Mutations in a nanobody designed against an HTH iclR-type domain-containing protein

The target is an HTH iclR-type domain-containing protein from Myxococcota, possibly a single domain of it: MTTHKRTTSEEAIALLGSVHELSRANLPIDLGVLAGRLGWGVGRVIRVLSHLEKKGLADRGRCRLSLAGLAVATMLEASRATAAA

The starting design is a nanobody (VHH) of 124 residues: QVQLQQSGGGLVQAGGSLRLSCAASGRTSSIVEMGWFRQAPGKEREFVGGIKTSNGRTTYADSVRGRFTISRDDAKATVYLQMNSLKPEDTAVYYCATLNEYYVGGGPVYDVIWGQGTQVTVSS

This is the structural model for those sequences.
Amino acid sequence: MTTHKRTTSEEAIALLGSVHELSRANLPIDLGVLAGRLGWGVGRVIRVLSHLEKKGLADRGRCRLSLAGLAVATMLEASRATAAA
Amino acid sequence: QVQLQQSGGGLVQAGGSLRLSCAASGRTSSIVEMGWFRQAPGKEREFVGGIKTSNGRTTYADSVRGRFTISRDDAKATVYLQMNSLKPEDTAVYYCATLNEYYVGGGPVYDVIWGQGTQVTVSS
């Protein structure tokens, strides 16, 4: 069986949210921490982070969001806060 | 820690131009990206454009591409937003922002510092 996995919007949203949450908590961010939080293998984290980088939303080498990525993550955070109430 | 001071802004006729400035002071070596956001009444704050400090690469929102230009003076830790061909829908409070990277033991973290905002009003 051969599958070539494409990055979904749901994966991109989840990774953006995790990076944003760690940043707000002033916690270190690396591939292992993100993989653990998301329940993903490190390879999946790299693929999704690379996808975000192509969209201008992240910096893969620094494992962080761009300013554009932060804008998206902040909007997602507002949606989650409303749903959690 | 980084402090931001914005300048520029004001009232301008449609089709006109304005230039905004944002000067960073303090721990400016922590800045990895500088950029601009805007917030119109009743709308979410939206990204306008940014410039990376490492290589000068710029990114723009589609709504402003070709009309707005971001530039940076490395020596002064200052970013500029040149706004041309202004439209009434560009009316908003414009915020400068910096993305800052810090190291705290286990690896890098980052934070965003916001400027105070400046009103831009484009009349018909």

Numbering is sequential along each chain, not by an antibody scheme. The site combines helical target residues, including Arg62, Leu67, Ala68, Leu70 and Ala71, with loop residues Asn26 to Pro28, Asp59 and Arg64 to Ser66. It thus offers a nonpolar patch beside several charged groups. At the start, the binder covers the patch with framework Phe37 and Phe47, CDR1 Glu33, and CDR3 Leu99 and Val112, while its Glu101 forms a salt bridge with target Arg62.

All structures and effects on binding described here are computed, not measured. Each step mutates the working design, the best binder up to that point.

The first step is A97Y, at a CDR3 alanine that only grazes target Leu67. Against the working design, it is predicted to lose heavily on binding. No reliable complex emerges, perhaps because an aromatic ring cannot fit where a methyl group sat. The mutation is discarded.

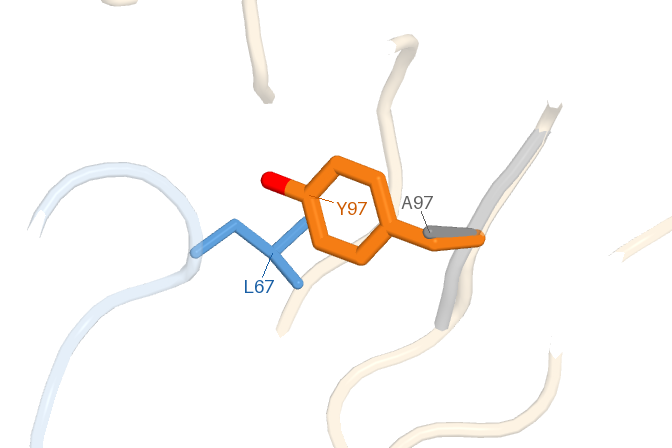
A97Y beside target Leu67, overlaid on the earlier pose, with the old side chain gray, the new one orange and target residues blue. Here and below, any dashes link polar atoms that lie close in one sampled model; only those that persist from model to model count as bonds in the text.

Step 2 is G35D/G107K/V112L. In the binder, Gly35 of CDR1 brushes target Leu67, Gly107 of CDR3 brushes target Pro28, and Val112 rests on target Leu70. The combination seems highly unfavorable to predicted binding and is dropped. The binder finds no dependable position. A carboxylate beside a leucine could be costly, but the three effects cannot be separated.

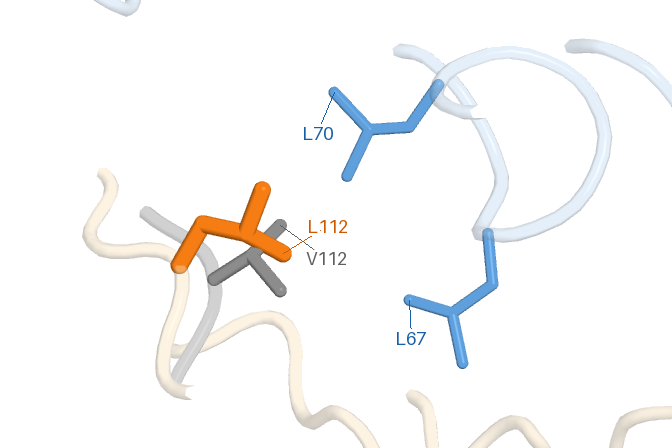
V112L with target Leu67 and Leu70, overlaid on the earlier pose.

Step 3, Y110H, replaces a CDR3 tyrosine lying against target Arg64. When the variant is set against the working design, its computed binding is about the same. Histidine keeps the contact, suggesting that either flat ring can lie along the arginine. Tyrosine stays.

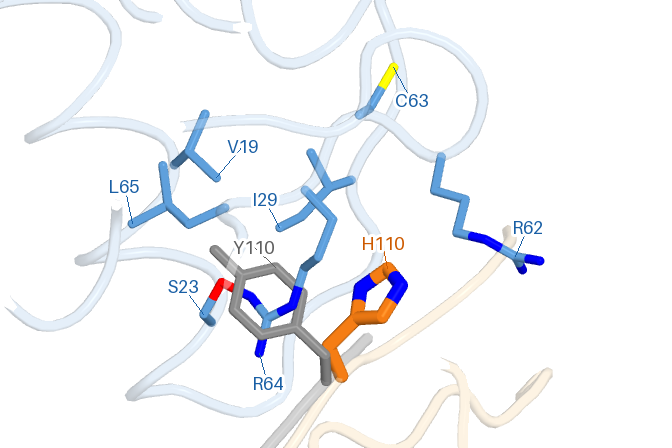
Y110H with target residues including Ile29, Arg62 and Arg64.

Step 4, K52Y, changes a CDR2 lysine in marginal contact with target Asp59. The prediction places it level with the working design. The tyrosine skims target Gly56, Ala58, Asp59, Arg64 and Ser66, while binder Leu99 loses its packing on target Ser66. Glancing contacts apparently add little, and lysine is retained.

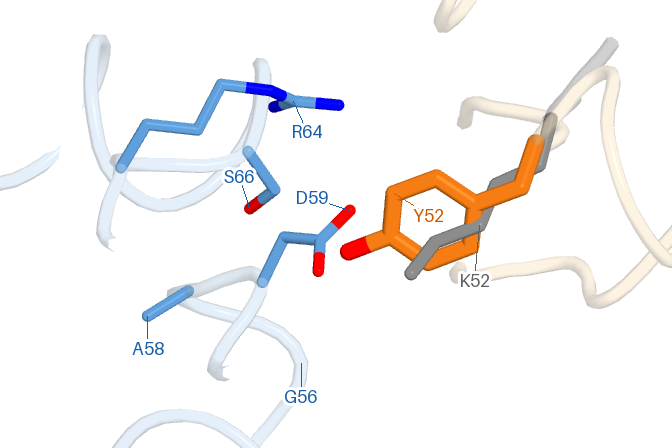
K52Y with target Gly56, Ala58, Asp59, Arg64 and Ser66.

Step 5 is G35R, at the glycine next to target Leu67. Predicted binding strength is far lower than for the working design, which stands. No convincing complex forms, probably because a long, charged side chain has neither room nor a partner at this nonpolar patch.

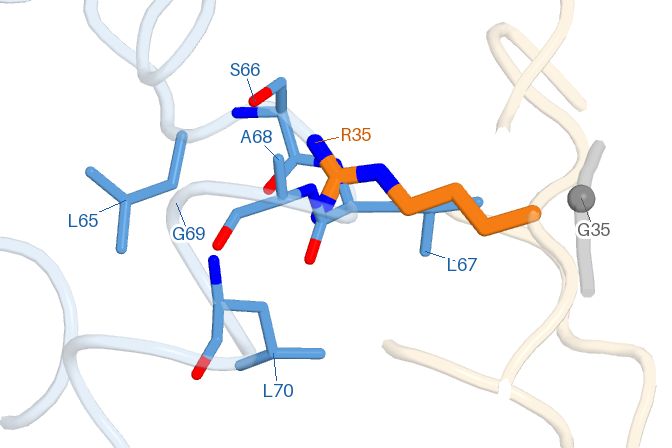
G35R with target Leu65 through Leu70, overlaid on the earlier pose.

Step 6, G107Y, replaces the CDR3 glycine that lightly touches target Pro28. Against the working design, it is predicted to win on binding, and it is carried forward. The contacts do not explain why. The tyrosine has no stable partner, binder Val32 comes off target Arg64, and binder Val109 comes off target Asn26 and Pro28. Replacing a flexible glycine may restrict the loop usefully.

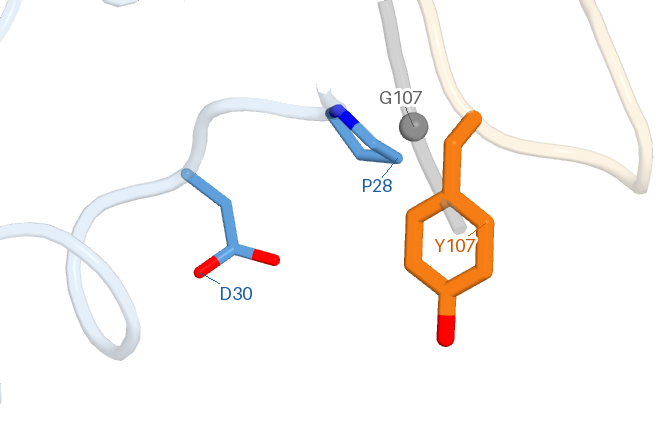
G107Y with target Pro28 and Asp30.

Step 7, P108A, alters the neighboring proline, which at this stage just reaches target Arg64. The mutation seems favorable to predicted binding and joins the working design. Alanine makes the same faint contact, so the cause is unclear. Removing the proline ring frees the backbone, which may help CDR3 settle.

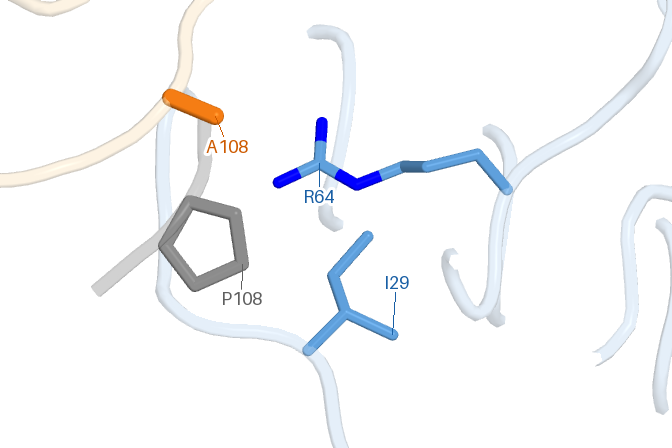
P108A with target Ile29 and Arg64.

Step 8 is E33F. This CDR1 glutamate fits against target Ser66 and Leu67 and hydrogen-bonds to the Leu67 backbone. Set against the working design, the variant has inferior computed binding and is rejected. The binder docks differently, with its Phe33 on target Met75, Ala78 and Ser79. A phenyl ring cannot reproduce the hydrogen bond, which may be what fixes the original orientation.

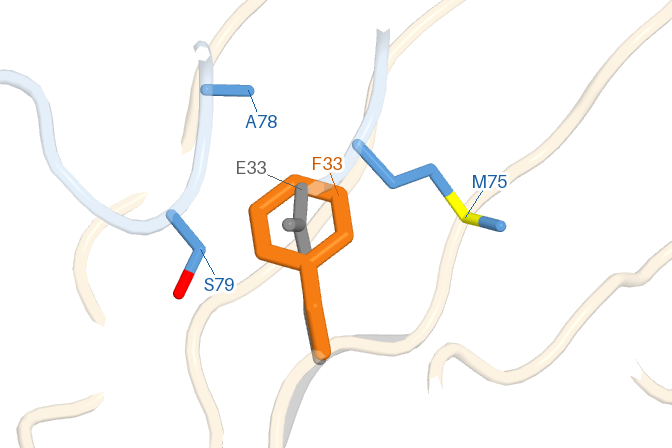
E33F with target Met75, Ala78 and Ser79, the earlier binder overlaid on the variant's pose.

Step 9, E33M, gives that hydrogen-bonding glutamate's place to an uncharged chain of similar length. The prediction puts it below the working design, so glutamate stays. The binder again shifts, bringing its Met33 to target Met75, Ala78 and Ser79. Length and flexibility appear insufficient without the carboxylate.

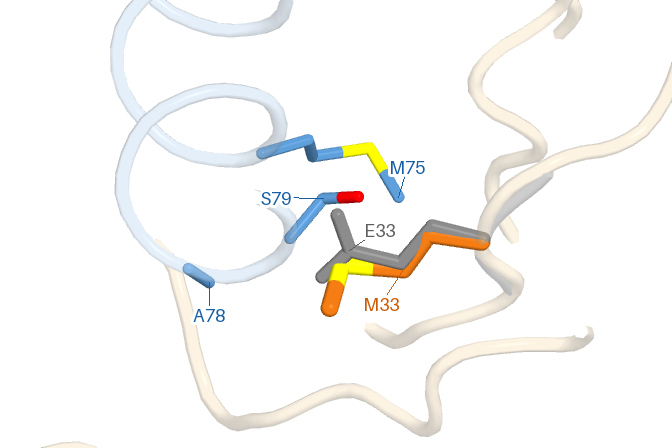
E33M with target Met75, Ala78 and Ser79, the earlier binder overlaid on the variant's pose.

Step 10 is E33R/K52R/R57Q. Besides the bond from binder Glu33 to target Leu67, it involves two CDR2 contacts: Lys52 now forms a salt bridge with target Asp59, and Arg57 hydrogen-bonds to the backbone of target Glu53 and Lys54. Expected binding strength is much lower than for the working design, and the set is discarded. No placement is reliable. Three polar contacts are disturbed at once, so no single one can be blamed.

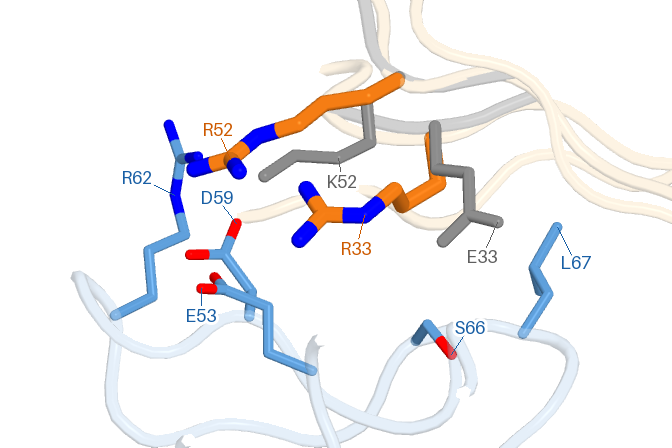
E33R and K52R with target Glu53, Asp59, Arg62, Ser66 and Leu67, overlaid on the earlier pose.

Step 11 is G35N/Y107T/Y110T. Binder Gly35 and Tyr107 lightly touch target Leu67 and Asn26, respectively, and Tyr110 lies against target Arg62 and Arg64. Against the working design, the variant is predicted to lose by a wide margin and is not kept. It has no well-defined complex. Crowding at position 35 or the loss of either ring could contribute.

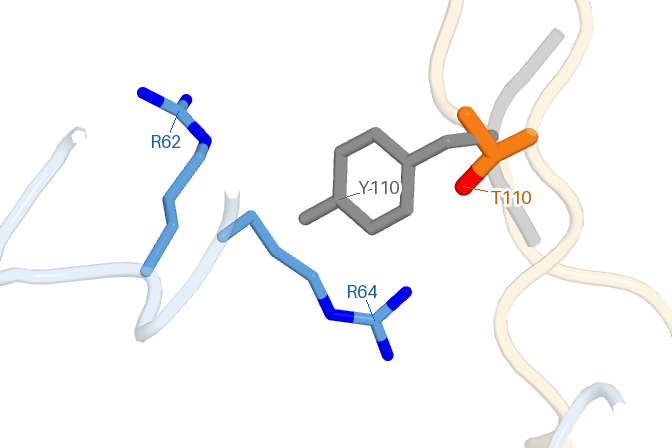
Y110T with target Arg62 and Arg64, overlaid on the earlier pose.

Step 12, G35Y, puts an uncharged ring at the glycine bordering target Leu67. It seems very unfavorable to predicted binding, and glycine remains. No trustworthy docking results. Since tyrosine and arginine behave alike here, bulk is a likelier cause than charge.

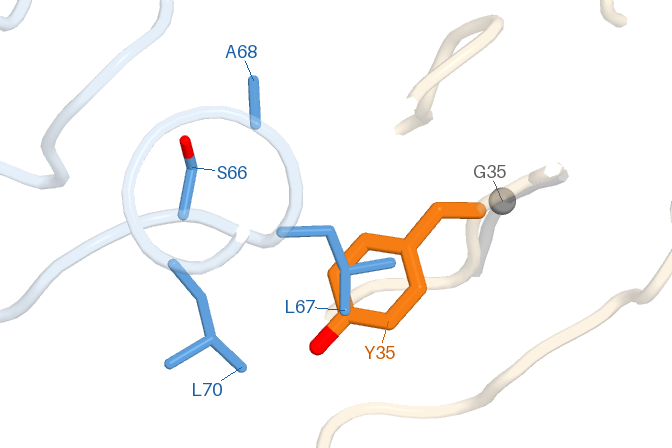
G35Y with target Ser66, Leu67, Ala68 and Leu70, overlaid on the earlier pose.

Step 13, E33V, places a short, branched side chain where glutamate meets target Ser66 and Leu67. Compared with the working design, its computed binding is far inferior, and it is dropped. The binder has no settled position. Valine might suit a leucine neighbor, but it cannot supply the hydrogen bond.

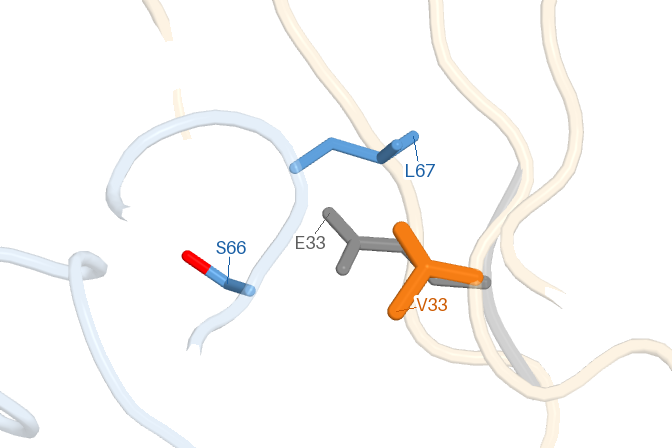
E33V with target Ser66 and Leu67, overlaid on the earlier pose.

Step 14, E33F/G35M/Y110E, changes the binder's glutamate and glycine at target Leu67 and its tyrosine on target Arg62 and Arg64. The prediction ranks it far below the working design, which is unchanged. No credible complex appears. Binder Glu110 could in principle pair with the arginines, but any benefit is hidden among mutations at two sensitive positions.

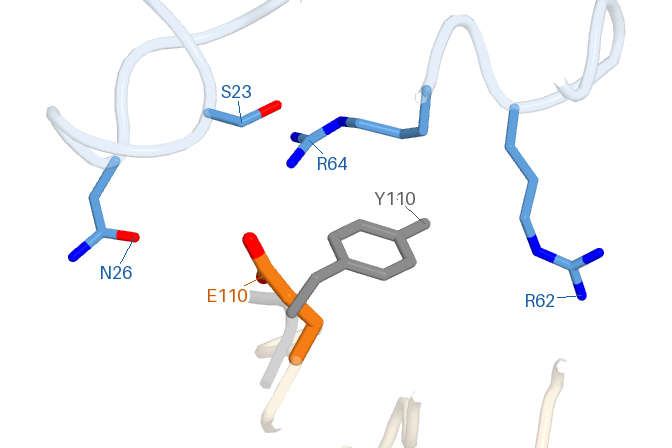
Y110E with target Ser23, Asn26, Arg62 and Arg64, overlaid on the earlier pose.

Step 15 is S54D/Y103P/D111P. None of the original residues, Ser54 in CDR2 or Tyr103 and Asp111 in CDR3, holds a lasting contact with the target. Predicted binding strength is higher than for the working design, and all three mutations are adopted. Binder Asp54 forms a salt bridge with target Arg62, although it also sits near the like-charged target Asp59, and binder Lys52 now lies near target Arg62. The prolines make no steady contact, but binder Tyr107 gains packing on target Leu27 and a hydrogen bond to the backbone of target Asn26. The new charge pair, a stiffer CDR3, or both may account for the gain.

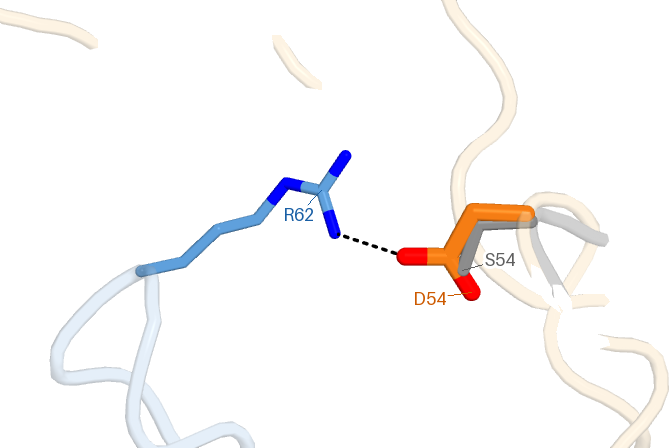
S54D with target Arg62.

Step 16, E33G, removes the side chain that touches target Ser66 and bonds to the Leu67 backbone. Against the working design, it is predicted to lose heavily and is rejected. The complex is no longer well defined. Glycine adds no bulk, so the missing glutamate contacts are the likely cause.

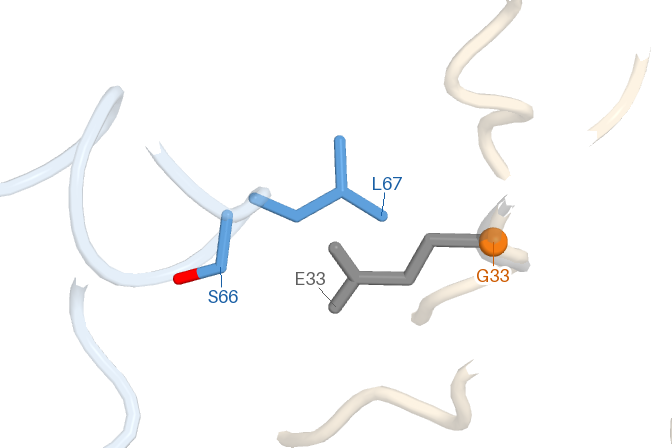
E33G with target Ser66 and Leu67, overlaid on the earlier pose.

Step 17 is L99F/A108L/Y110V, all in CDR3. Binder Leu99 rests on target Ser66 and Leu67, Ala108 now makes a backbone hydrogen bond to target Arg64, and Tyr110 covers target Arg62 and Arg64. The set seems strongly unfavorable to predicted binding and is discarded.

Binder Phe99 extends its reach to target Leu65 and Leu70, Val112 gains packing on target Leu70, and Leu108 keeps the hydrogen bond. However, binder Val110 retains only target Arg64, Arg57 loses its bonds to target Glu53 and Lys54, and Asp54 is no longer close to target Asp59. The extra nonpolar packing may come at the expense of fit elsewhere, though no mutation is isolated.

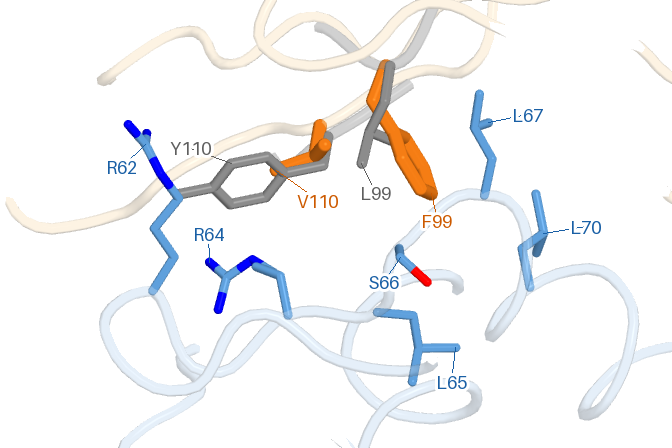
L99F and Y110V with target Arg62, Arg64, Leu65, Ser66, Leu67 and Leu70.

Step 18 is G35F/T59G/Y107L. Binder Gly35 borders target Leu67, Thr59 of CDR2 skims target Lys55, Gly56 and Ala68, and Tyr107 lies along target Asn26 to Pro28, bonding to the Asn26 backbone. Set against the working design, the variant has far inferior computed binding and is not adopted. Its docking is uncertain. Bulk at position 35 may be enough to explain this, but the other mutations also strip away contacting groups.

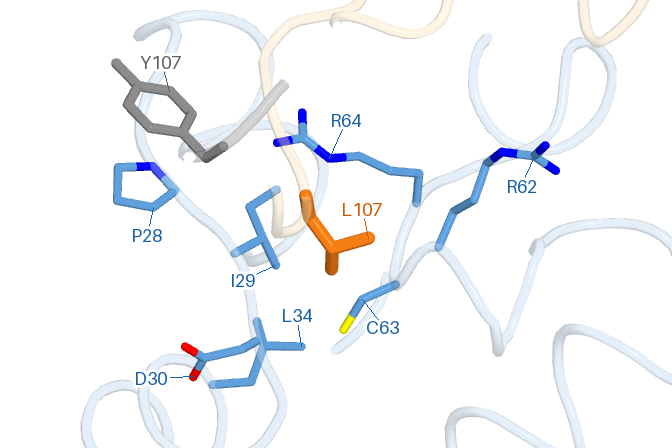
Y107L with target residues including Pro28, Ile29, Arg62 and Arg64, overlaid on the earlier pose.

Step 19, E33Y, exchanges the glutamate at target Ser66 and Leu67 for a ring bearing a hydroxyl. The prediction places it far below the working design, so glutamate is kept. As with phenylalanine and methionine, the binder relocates, and its Tyr33 meets target Met75, Ala78 and Ser79. The hydroxyl apparently cannot stand in for the carboxylate.

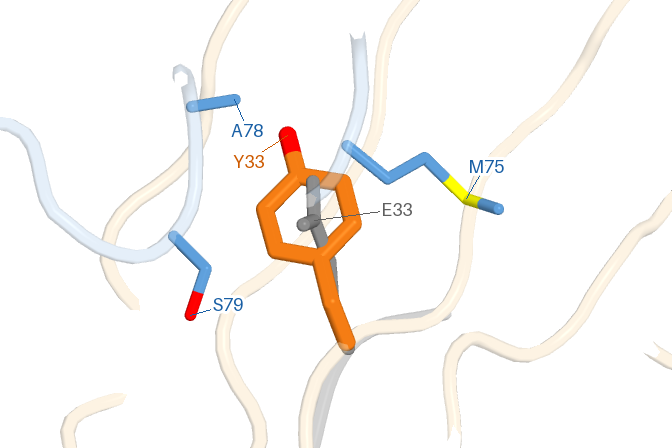
E33Y with target Met75, Ala78 and Ser79, the earlier binder overlaid on the variant's pose.

The best design overall carries S54D/Y103P/G107Y/P108A/D111P. It has a confidently modelled interface and is predicted to bind far better than the starting design.

Its sequence is: QVQLQQSGGGLVQAGGSLRLSCAASGRTSSIVEMGWFRQAPGKEREFVGGIKTDNGRTTYADSVRGRFTISRDDAKATVYLQMNSLKPEDTAVYYCATLNEYPVGGYAVYPVIWGQGTQVTVSS

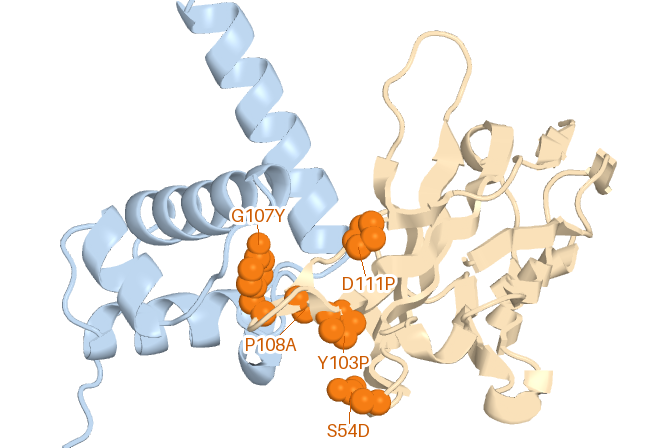
The final complex, with the target pale blue, the binder pale orange and side chains that differ from the start shown as orange spheres.

The predictions favor a binder that encloses target Leu67 with nonpolar side chains, here Phe37, Phe47, Leu99 and Val112, and hydrogen-bonds to its backbone through Glu33. Every replacement tried for Glu33 displaces the binder or leaves its position uncertain. Nearby, the predictions favor keeping binder Gly35 and Ala97 small.

Around this core, the favored design matches the target's polar groups. Binder Asp54 and Glu101 pair with target Arg62, Lys52 pairs with target Asp59, and Arg57 bonds to the backbone of target Glu53 and Lys54, although these contacts are not all tested individually. A flat ring at binder position 110, tyrosine or histidine, suits target Arg64. The predicted gains come from the edge of the interface: tyrosine at 107, which ends up along target Asn26 to Pro28, alanine at 108, and Asp54 together with prolines at 103 and 111. The predictions argue against giving up the Glu33 carboxylate, adding bulk at positions 35 or 97, and pursuing extra nonpolar packing at the cost of established polar contacts.